# Changing Side Chains on a Minibinder for an Arthrobacter DUF559 Domain-Containing Protein

The target is a DUF559 domain-containing protein from Arthrobacter, and the binder is a 74-residue minibinder.

Target sequence: MRLILARTKLGEPVLNHVIRNSWGQPAVWPDAAYPEHRLALQYDGGHHSDPVQAARDRKRQEVTERLGWTELRIFKDDLDGDKPFVVEKVRATLQGLLRRQASGTWGSAP

Starting binder sequence, the first parent sequence: MSEAERAARRERMARRYRRTLEEAERALRENPGDVEALVSFILALLRLLAVTGDEAEVERRLRRLEEIYRSRRQ

A model of the two together, with the target as the first chain:
Amino acid sequence: MRLILARTKLGEPVLNHVIRNSWGQPAVWPDAAYPEHRLALQYDGGHHSDPVQAARDRKRQEVTERLGWTELRIFKDDLDGDKPFVVEKVRATLQGLLRRQASGTWGSAP
Amino acid sequence: MSEAERAARRERMARRYRRTLEEAERALRENPGDVEALVSFILALLRLLAVTGDEAEVERRLRRLEEIYRSRRQ
Repeated sequence: MRLILARTKLGEPVLNHVIRNSWGQPAVWPDAAYPEHRLALQYDGGHHSDPVQAARDRKRQEVTERLGWTELRIFKDDLDGDKPFVVEKVRATLQGLLRRQASGTWGSAP
Repeated sequence: MSEAERAARRERMARRYRRTLEEAERALRENPGDVEALVSFILALLRLLAVTGDEAEVERRLRRLEEIYRSRRQ
């Protein structure tokens, strides 16, 4: 019963997942992860106007995606209900997940 | 499995994912900061597209989401 109910949800977040590089070394520490979909969440509250932190966040995203994961970055302001950035992020996340889901033989060339 | 059986299975799955989308939309209307509901929306939309191939429905659902976050002004 309990495992069947968990499977009817679309996955539960893992709060301590570490994304490792090909050498097995820790590379990225998501705030939450959905490993079944290779989706990583980062809660970047209030930092998106700081250029130094923005550069660090961009680098982290590049590493995350190079390792075969899709990163969704959530700013507090994206969730306040008056900024449409969240939908653009949802589109990008969906596109990334579709690429990862189809990343075998046919993901980028039909 | 016959083609009719495969089509029926896809329809049952699509109905399930649409219910999940509607539940996530309701949660986000009550609390746009509900990250779990946002992720549920994304993942259900991914699966709905995989079983239906209906890009127009995906676009309609994304526009509903935009309306939630555009909120009270114009």

All structures and outcomes here are computed: each result is a predicted change in binding, and nothing has been measured.

## Candidate 1: E36Q and E55W

What happens when the parent sequence takes E36Q on binder helix 2 and E55W on binder helix 3?

Result: the pair is predicted to impair binding, so the parent sequence stays. Neither glutamate has a steady target contact beforehand. Q36 still has none, while W55 gains a contact with target L98. Elsewhere, binder I42 loses its contact with target T93. One new aromatic contact does not make up the difference, and the contacts do not fully explain why.

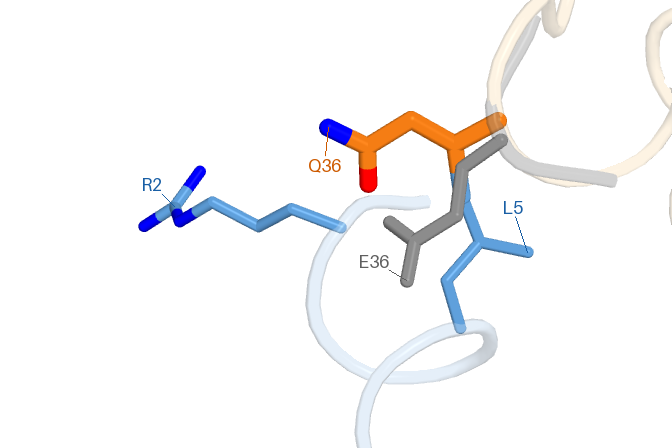
E36Q on the binder, with the old side chain in gray, the new one in orange and target residues R2 and L5 in blue. These views use one predicted model apiece and draw its polar contacts as dashes; the discussion ignores those that don't recur across predictions.

## Candidate 2: V35I and E55W

What if E55W is instead paired with V35I, which adds one carbon to a side chain on helix 2?

Result: this candidate underperforms in silico, and the parent sequence is kept. V35 touches target Y43 and I74; I35 keeps Y43 but exchanges I74 for L79. W55 now reaches target L94, Q95 and L98. Meanwhile binder L38 loses V90, I42 loses T93 and L46 loses L98. A likely reading is that the added bulk disturbs neighboring hydrophobic contacts, though the pair cannot show which mutation is responsible.

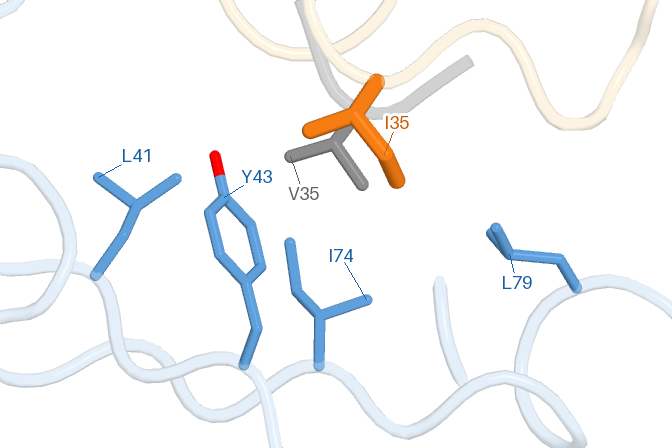
V35I on the binder, shown with target residues L41, Y43, I74 and L79.

## Candidate 3: T20F, L38E and E66R

What do three mutations do together: T20F on helix 1, L38E on helix 2 and E66R on helix 3?

Result: the trio is predicted to be strongly damaging, and the parent sequence stands. In the parent, L38 rests against target V90, E66 lies along target V87, and T20 only grazes target L10. The model gives no reliable placement for the new side chains, so their contacts cannot be read. One plausible contributor is L38E, which puts a negative charge where an oily side chain had met an oily valine.

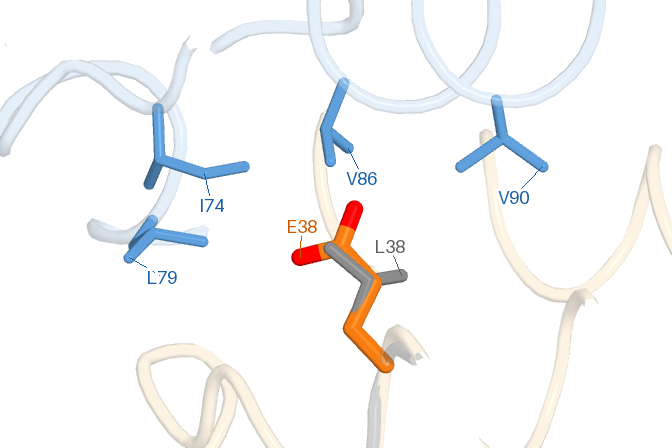
L38E, with the variant laid onto the earlier design's pose, near target residues I74, L79, V86 and V90.

## Candidate 4: G33M, V39I and E66V

How does the parent sequence respond to G33M in the loop before helix 2, V39I on helix 2 and E66V on helix 3?

Result: binding is predicted to be much impaired, and the parent sequence is unchanged. V39 sits against target Y34 and L41, E66 against target V87, and G33 makes only slight contact with target L79. The variant's pose is too uncertain to show what replaces these contacts. All three mutations add bulk or oiliness, so extra hydrophobic surface is evidently not enough by itself. Which one costs most is unknown.

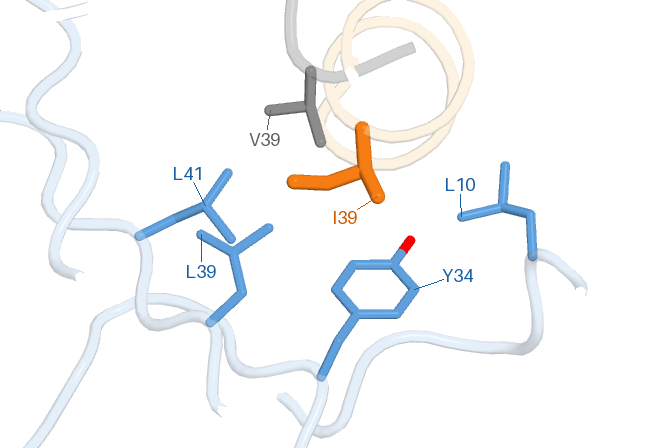
V39I on the binder, shown with target residues Y34, L39, L41 and L10.

## Candidate 5: L46P and S71R

What if L46, in the middle of helix 2, becomes proline, while S71 near the end of helix 3 becomes arginine?

Result: the candidate is predicted to be harmful, and the parent sequence remains. P46 still touches target L94, L97 and L98, just as L46 did, and residue 71 has no steady contact before or after. The changes appear elsewhere. Binder L38 loses V90 and I42 loses T93, while G33 gains a backbone-to-backbone hydrogen bond with L79, V35 gains L79 and L43 gains L39. Proline fits poorly inside a helix, which may explain the shift in its neighbors.

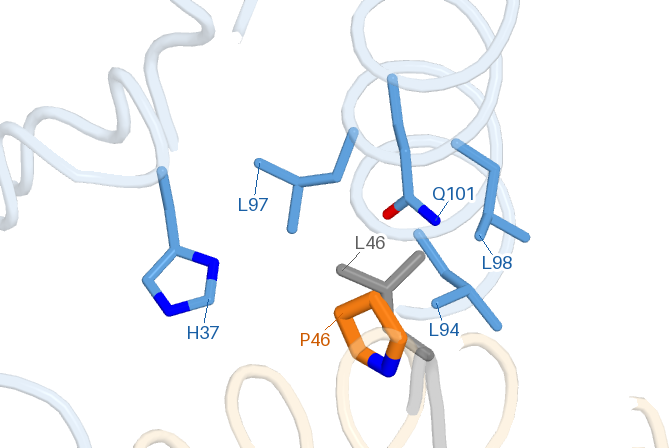
L46P on the binder, shown with target residues H37, L94, L97, L98 and Q101.

## Candidate 6: L43F and L62I

Can a larger aromatic at position 43 on helix 2, combined with the reshaped side chain of L62I on helix 3, serve this interface?

Result: the pair is predicted to impair binding, and the parent sequence is retained. L43 contacts target L10 and H37, while L62 lies against target R91. The new contacts cannot be read with confidence. Phenylalanine is bulkier than leucine and may not fit the space between L10 and H37, but L62I could also contribute.

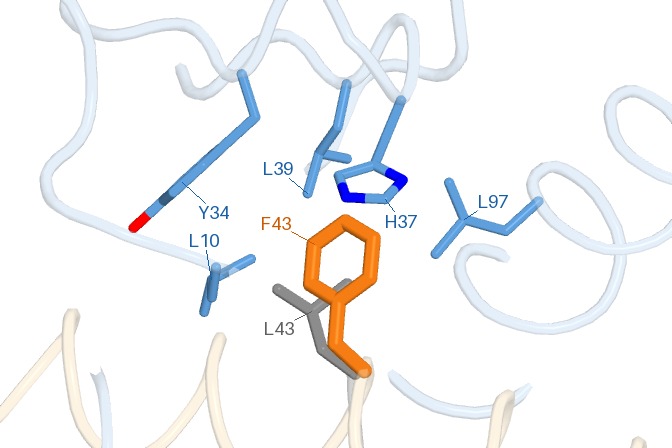
L43F on the binder, shown with target residues L10, Y34, H37, L39 and L97.

## Candidate 7: L43F, L45M and R72K

What does L43F do alongside L45M, also on helix 2, and R72K in the tail after helix 3?

Result: this candidate also underperforms in silico, so the parent sequence holds. L43 contributes contacts with target L10 and H37, L45 touches target L94, and R72 comes only loosely near target D80 and G81. The modelled pose is again too unsure to assign new contacts. R72K keeps the positive charge, so lost charge is not an obvious cause. L43F is shared with the previous candidate, which makes it a suspect but not a proven one.

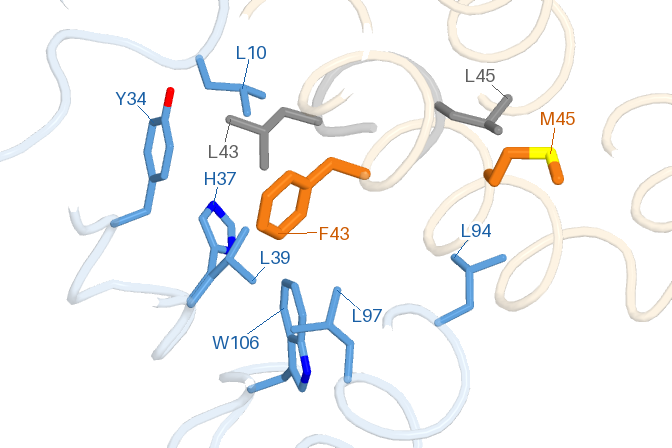
L43F and L45M on the binder, shown with target residues L10, Y34, H37, L39, L94, L97 and W106.

## Candidate 8: S40A and L49Y

What if helix 2 trades a small polar side chain for a small oily one at S40A, and a leucine for an aromatic at L49Y?

Result: the pair is predicted to improve binding and becomes the new parent sequence. S40 had only a faint contact with target L10; A40 settles against target I4 and L5. Y49 keeps the contact with target L98 that L49 had. Binder T20 also gains T8, and E36 gains L5. Removing a polar group beside oily target residues is a reasonable explanation for part of the gain, but the two mutations are not separated.

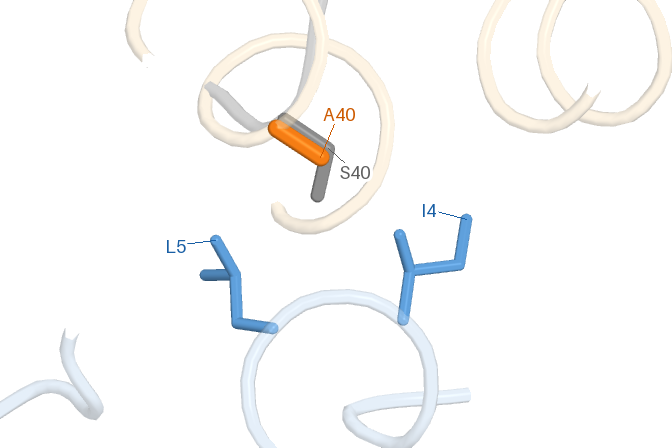
S40A on the binder, shown with target residues I4 and L5.

## Candidate 9: L46I and R47M

On the updated parent sequence, what follows from L46I and R47M, two neighboring mutations on helix 2?

Result: the pair is predicted to be severely damaging, and the parent sequence stays. L46 touches target L97 and L98. R47 does several jobs: it lies against target L10, forms a salt bridge with target E36 and hydrogen-bonds to target H37. The new side chains have no dependable placement. Methionine carries no charge, so it cannot replace the salt bridge, a likely source of at least some of the loss.

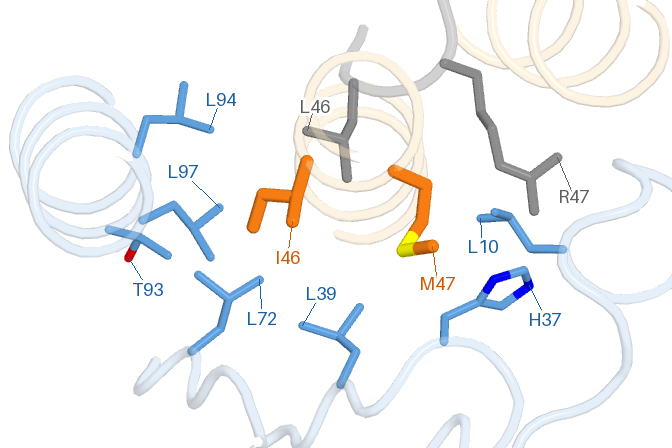
L46I and R47M on the binder, shown with target residues L10, H37, L39, L72, T93, L94 and L97.

## Candidate 10: I42L, A50E and E55W

How do I42L and A50E on helix 2 behave together with E55W on helix 3?

Result: this candidate outperforms the parent sequence in silico and replaces it. L42 keeps the target contacts of I42, V90 and T93, and adds L94. E50 forms a hydrogen bond to target Q101, which A50 had only skimmed. W55 gains target L94 and Q95. Binder L38 also picks up V86, while R47 loses its hydrogen bond to H37. The new polar partner for Q101 probably helps, though credit belongs to the trio. E55W sat in two weaker candidates earlier, so its value appears to depend on its surroundings.

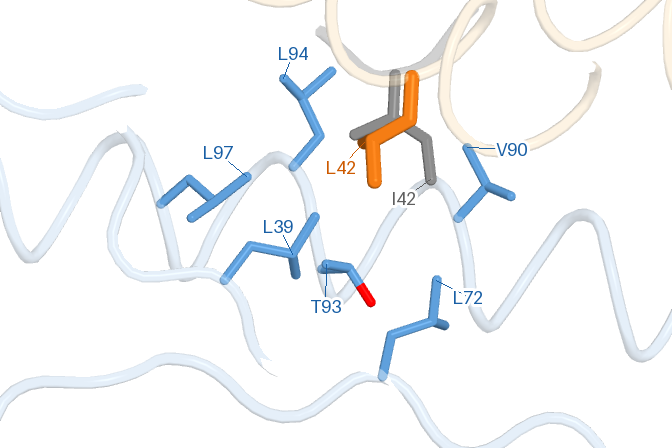
I42L on the binder, shown with target residues L39, L72, V90, T93, L94 and L97.

## Candidate 11: E59K and E66L

What if two glutamates on helix 3 change, one to a positive lysine (E59K) and one to an oily leucine (E66L)?

Result: binding is predicted to suffer greatly, and the parent sequence is kept. E59 forms a salt bridge with target R91, and E66 rests against target P84 and V87. The model does not place the replacements reliably. Lysine and R91 are both positive, so E59K would be expected to turn attraction into repulsion. E66L may add its own cost.

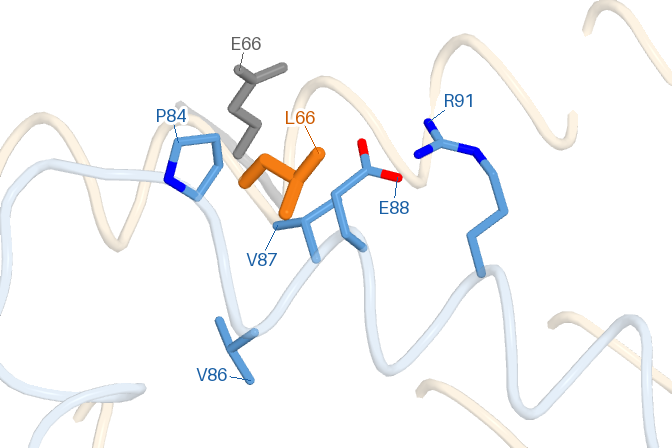
E66L, with the variant laid onto the earlier design's pose, near target residues P84, V86, V87, E88 and R91.

## Candidate 12: T20S and G33F

What happens when T20S trims a methyl group on helix 1 and G33F adds an aromatic ring in the loop before helix 2?

Result: the pair is predicted to be tolerated, with binding about the same, so the parent sequence is not replaced. T20 sits against target T8; S20 has only weak contact with T8 and L10. F33 makes a firmer contact with target L79 than G33 did. Binder E23 loses its salt bridge with target R7. Gains and losses may roughly cancel.

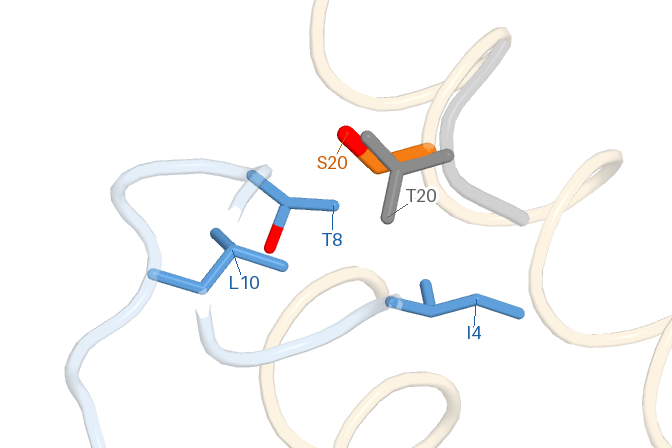
T20S on the binder, shown with target residues I4, T8 and L10.

## Candidate 13: L42G, Y49M and E50N

What do L42G, Y49M and E50N do as a group along helix 2?

Result: the group is predicted to be highly damaging, and the parent sequence remains. L42 touches target V90, T93 and L94; G42 has no steady contact. M49 still meets target L98, but N50 loses the hydrogen bond that E50 made to Q101. New contacts appear for binder V35, with L79, and for binder E36, which hydrogen-bonds to the backbone of L3 and I4. Binder D34 loses M1. Glycine has no side chain to fill the oily site, a likely major cost, though the other mutations may matter too.

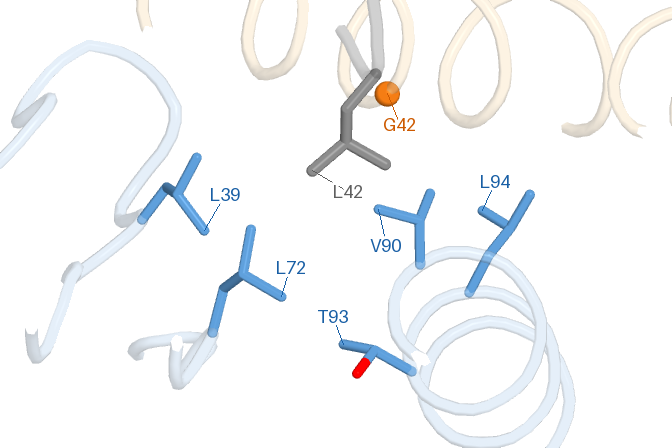
L42G on the binder, shown with target residues L39, L72, V90, T93 and L94.

## Candidate 14: T20D and W55F

Can helix 1 carry a negative charge at T20D while helix 3 takes a smaller aromatic at W55F?

Result: the pair is predicted to be very harmful, and the parent sequence stands. T20 touches target T8, whereas D20 lies against target L10. W55 contacts target L94 and Q95, but F55 has no steady contact. Binder E23 loses R7, D34 loses M1 and A40 loses L5, while R47 regains a hydrogen bond to H37. A charged aspartate is a poor match for oily L10, which may contribute alongside the lost tryptophan contacts.

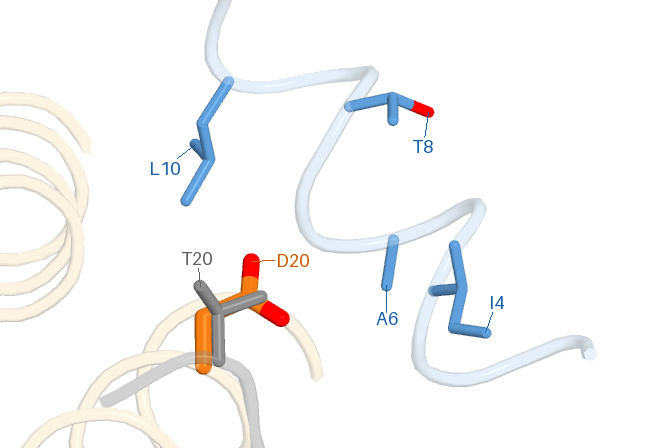
T20D on the binder, shown with target residues I4, A6, T8 and L10.

## Candidate 15: E36Q and L46K

What if helix 2 takes E36Q, which removes a negative charge, and L46K, which adds a positive one?

Result: the pair is predicted to be advantageous and forms the new parent sequence. Binder E36 had touched target M1; Q36 instead touches G11 and hydrogen-bonds to its backbone. L46 had met target L94, L97 and L98. K46 keeps L94 and L97, gives up L98 and gains a hydrogen bond to target H37. Binder D34 loses M1. Lysine can offer both an oily stem and a polar tip, which plausibly suits this mixed site. The separate contributions remain unknown.

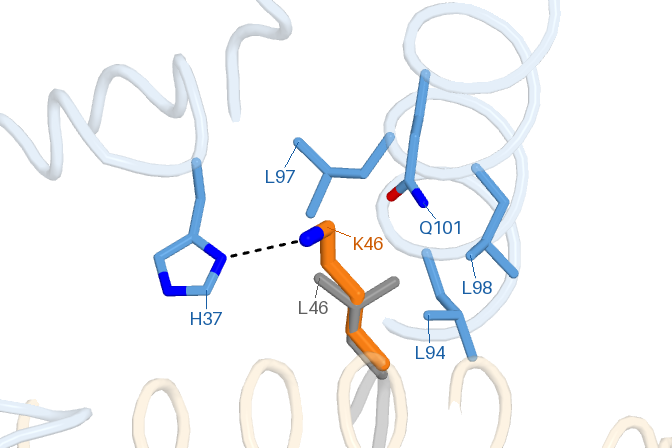
L46K on the binder, shown with target residues H37, L94, L97, L98 and Q101.

## Candidate 16: E50L and L65M

How does the parent sequence fare with E50L on helix 2 and L65M on helix 3?

Result: binding is predicted to be badly impaired, and the parent sequence is unchanged. E50 hydrogen-bonds to target Q101; L50 touches L98 instead. M65 retains L65's contacts with target V87 and V90. The whole pose shifts, however, and binder L43 loses Y34, K46 loses its hydrogen bond to H37 and R47 loses its salt bridge with target E36. Leucine cannot replace the polar contact with Q101, a probable part of the cost.

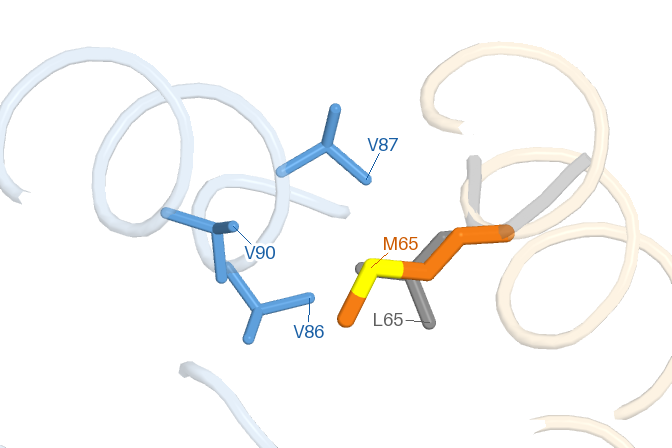
L65M on the binder, shown with target residues V86, V87 and V90.

## The final design

The best design is the parent sequence that came out of E36Q and L46K. It also carries S40A, I42L, L49Y, A50E and E55W, and it is predicted to bind far better than the starting design, with a confidently modelled interface.

Final binder sequence: MSEAERAARRERMARRYRRTLEEAERALRENPGDVQALVAFLLALKRLYEVTGDWAEVERRLRRLEEIYRSRRQ

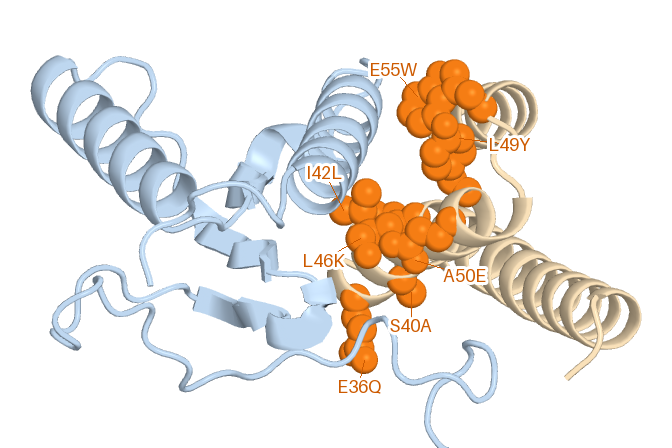
The whole final complex, with the target in pale blue, the binder in pale orange and the side chains that differ from the start as orange spheres.

## What this target wants from a binder

The predictions favor an oily stripe along binder helix 2. L38, L42 and L45 meet target V86, V90, T93 and L94, while V39 and L43 cover Y34, L10 and H37. Leucine at 42 looks useful and glycine looks costly, though both were tested in company. Charge at 38 and extra bulk at 35, 39 or 43 appeared only in weaker candidates, so they are best treated with caution.

Polar groups are favored where they have a partner. R47 pairs with target E36, E59 with R91, E50 with Q101, and K46 with H37. Candidates that replaced R47, E59 or E50 all fell well behind. At 46, lysine appeared in a gain, while proline and isoleucine appeared in losses. Q36 seems to depend on context: it appeared in one weaker candidate and one stronger one.

Around the edges, an alanine at 40 and a tyrosine at 49 are favored as a pair. W55 helped only in the company of I42L and A50E. On helix 3, L62 and L65 support the contact with V87, V90 and R91. E66 is best left alone for now, since arginine, valine and leucine there all came with large predicted losses, never in isolation. At 20, serine was tolerated, while phenylalanine and aspartate came with large losses.

The broad lesson is to match oily with oily, give each charge an opposite or polar partner, and avoid assuming that more bulk or more contacts will mean stronger predicted binding.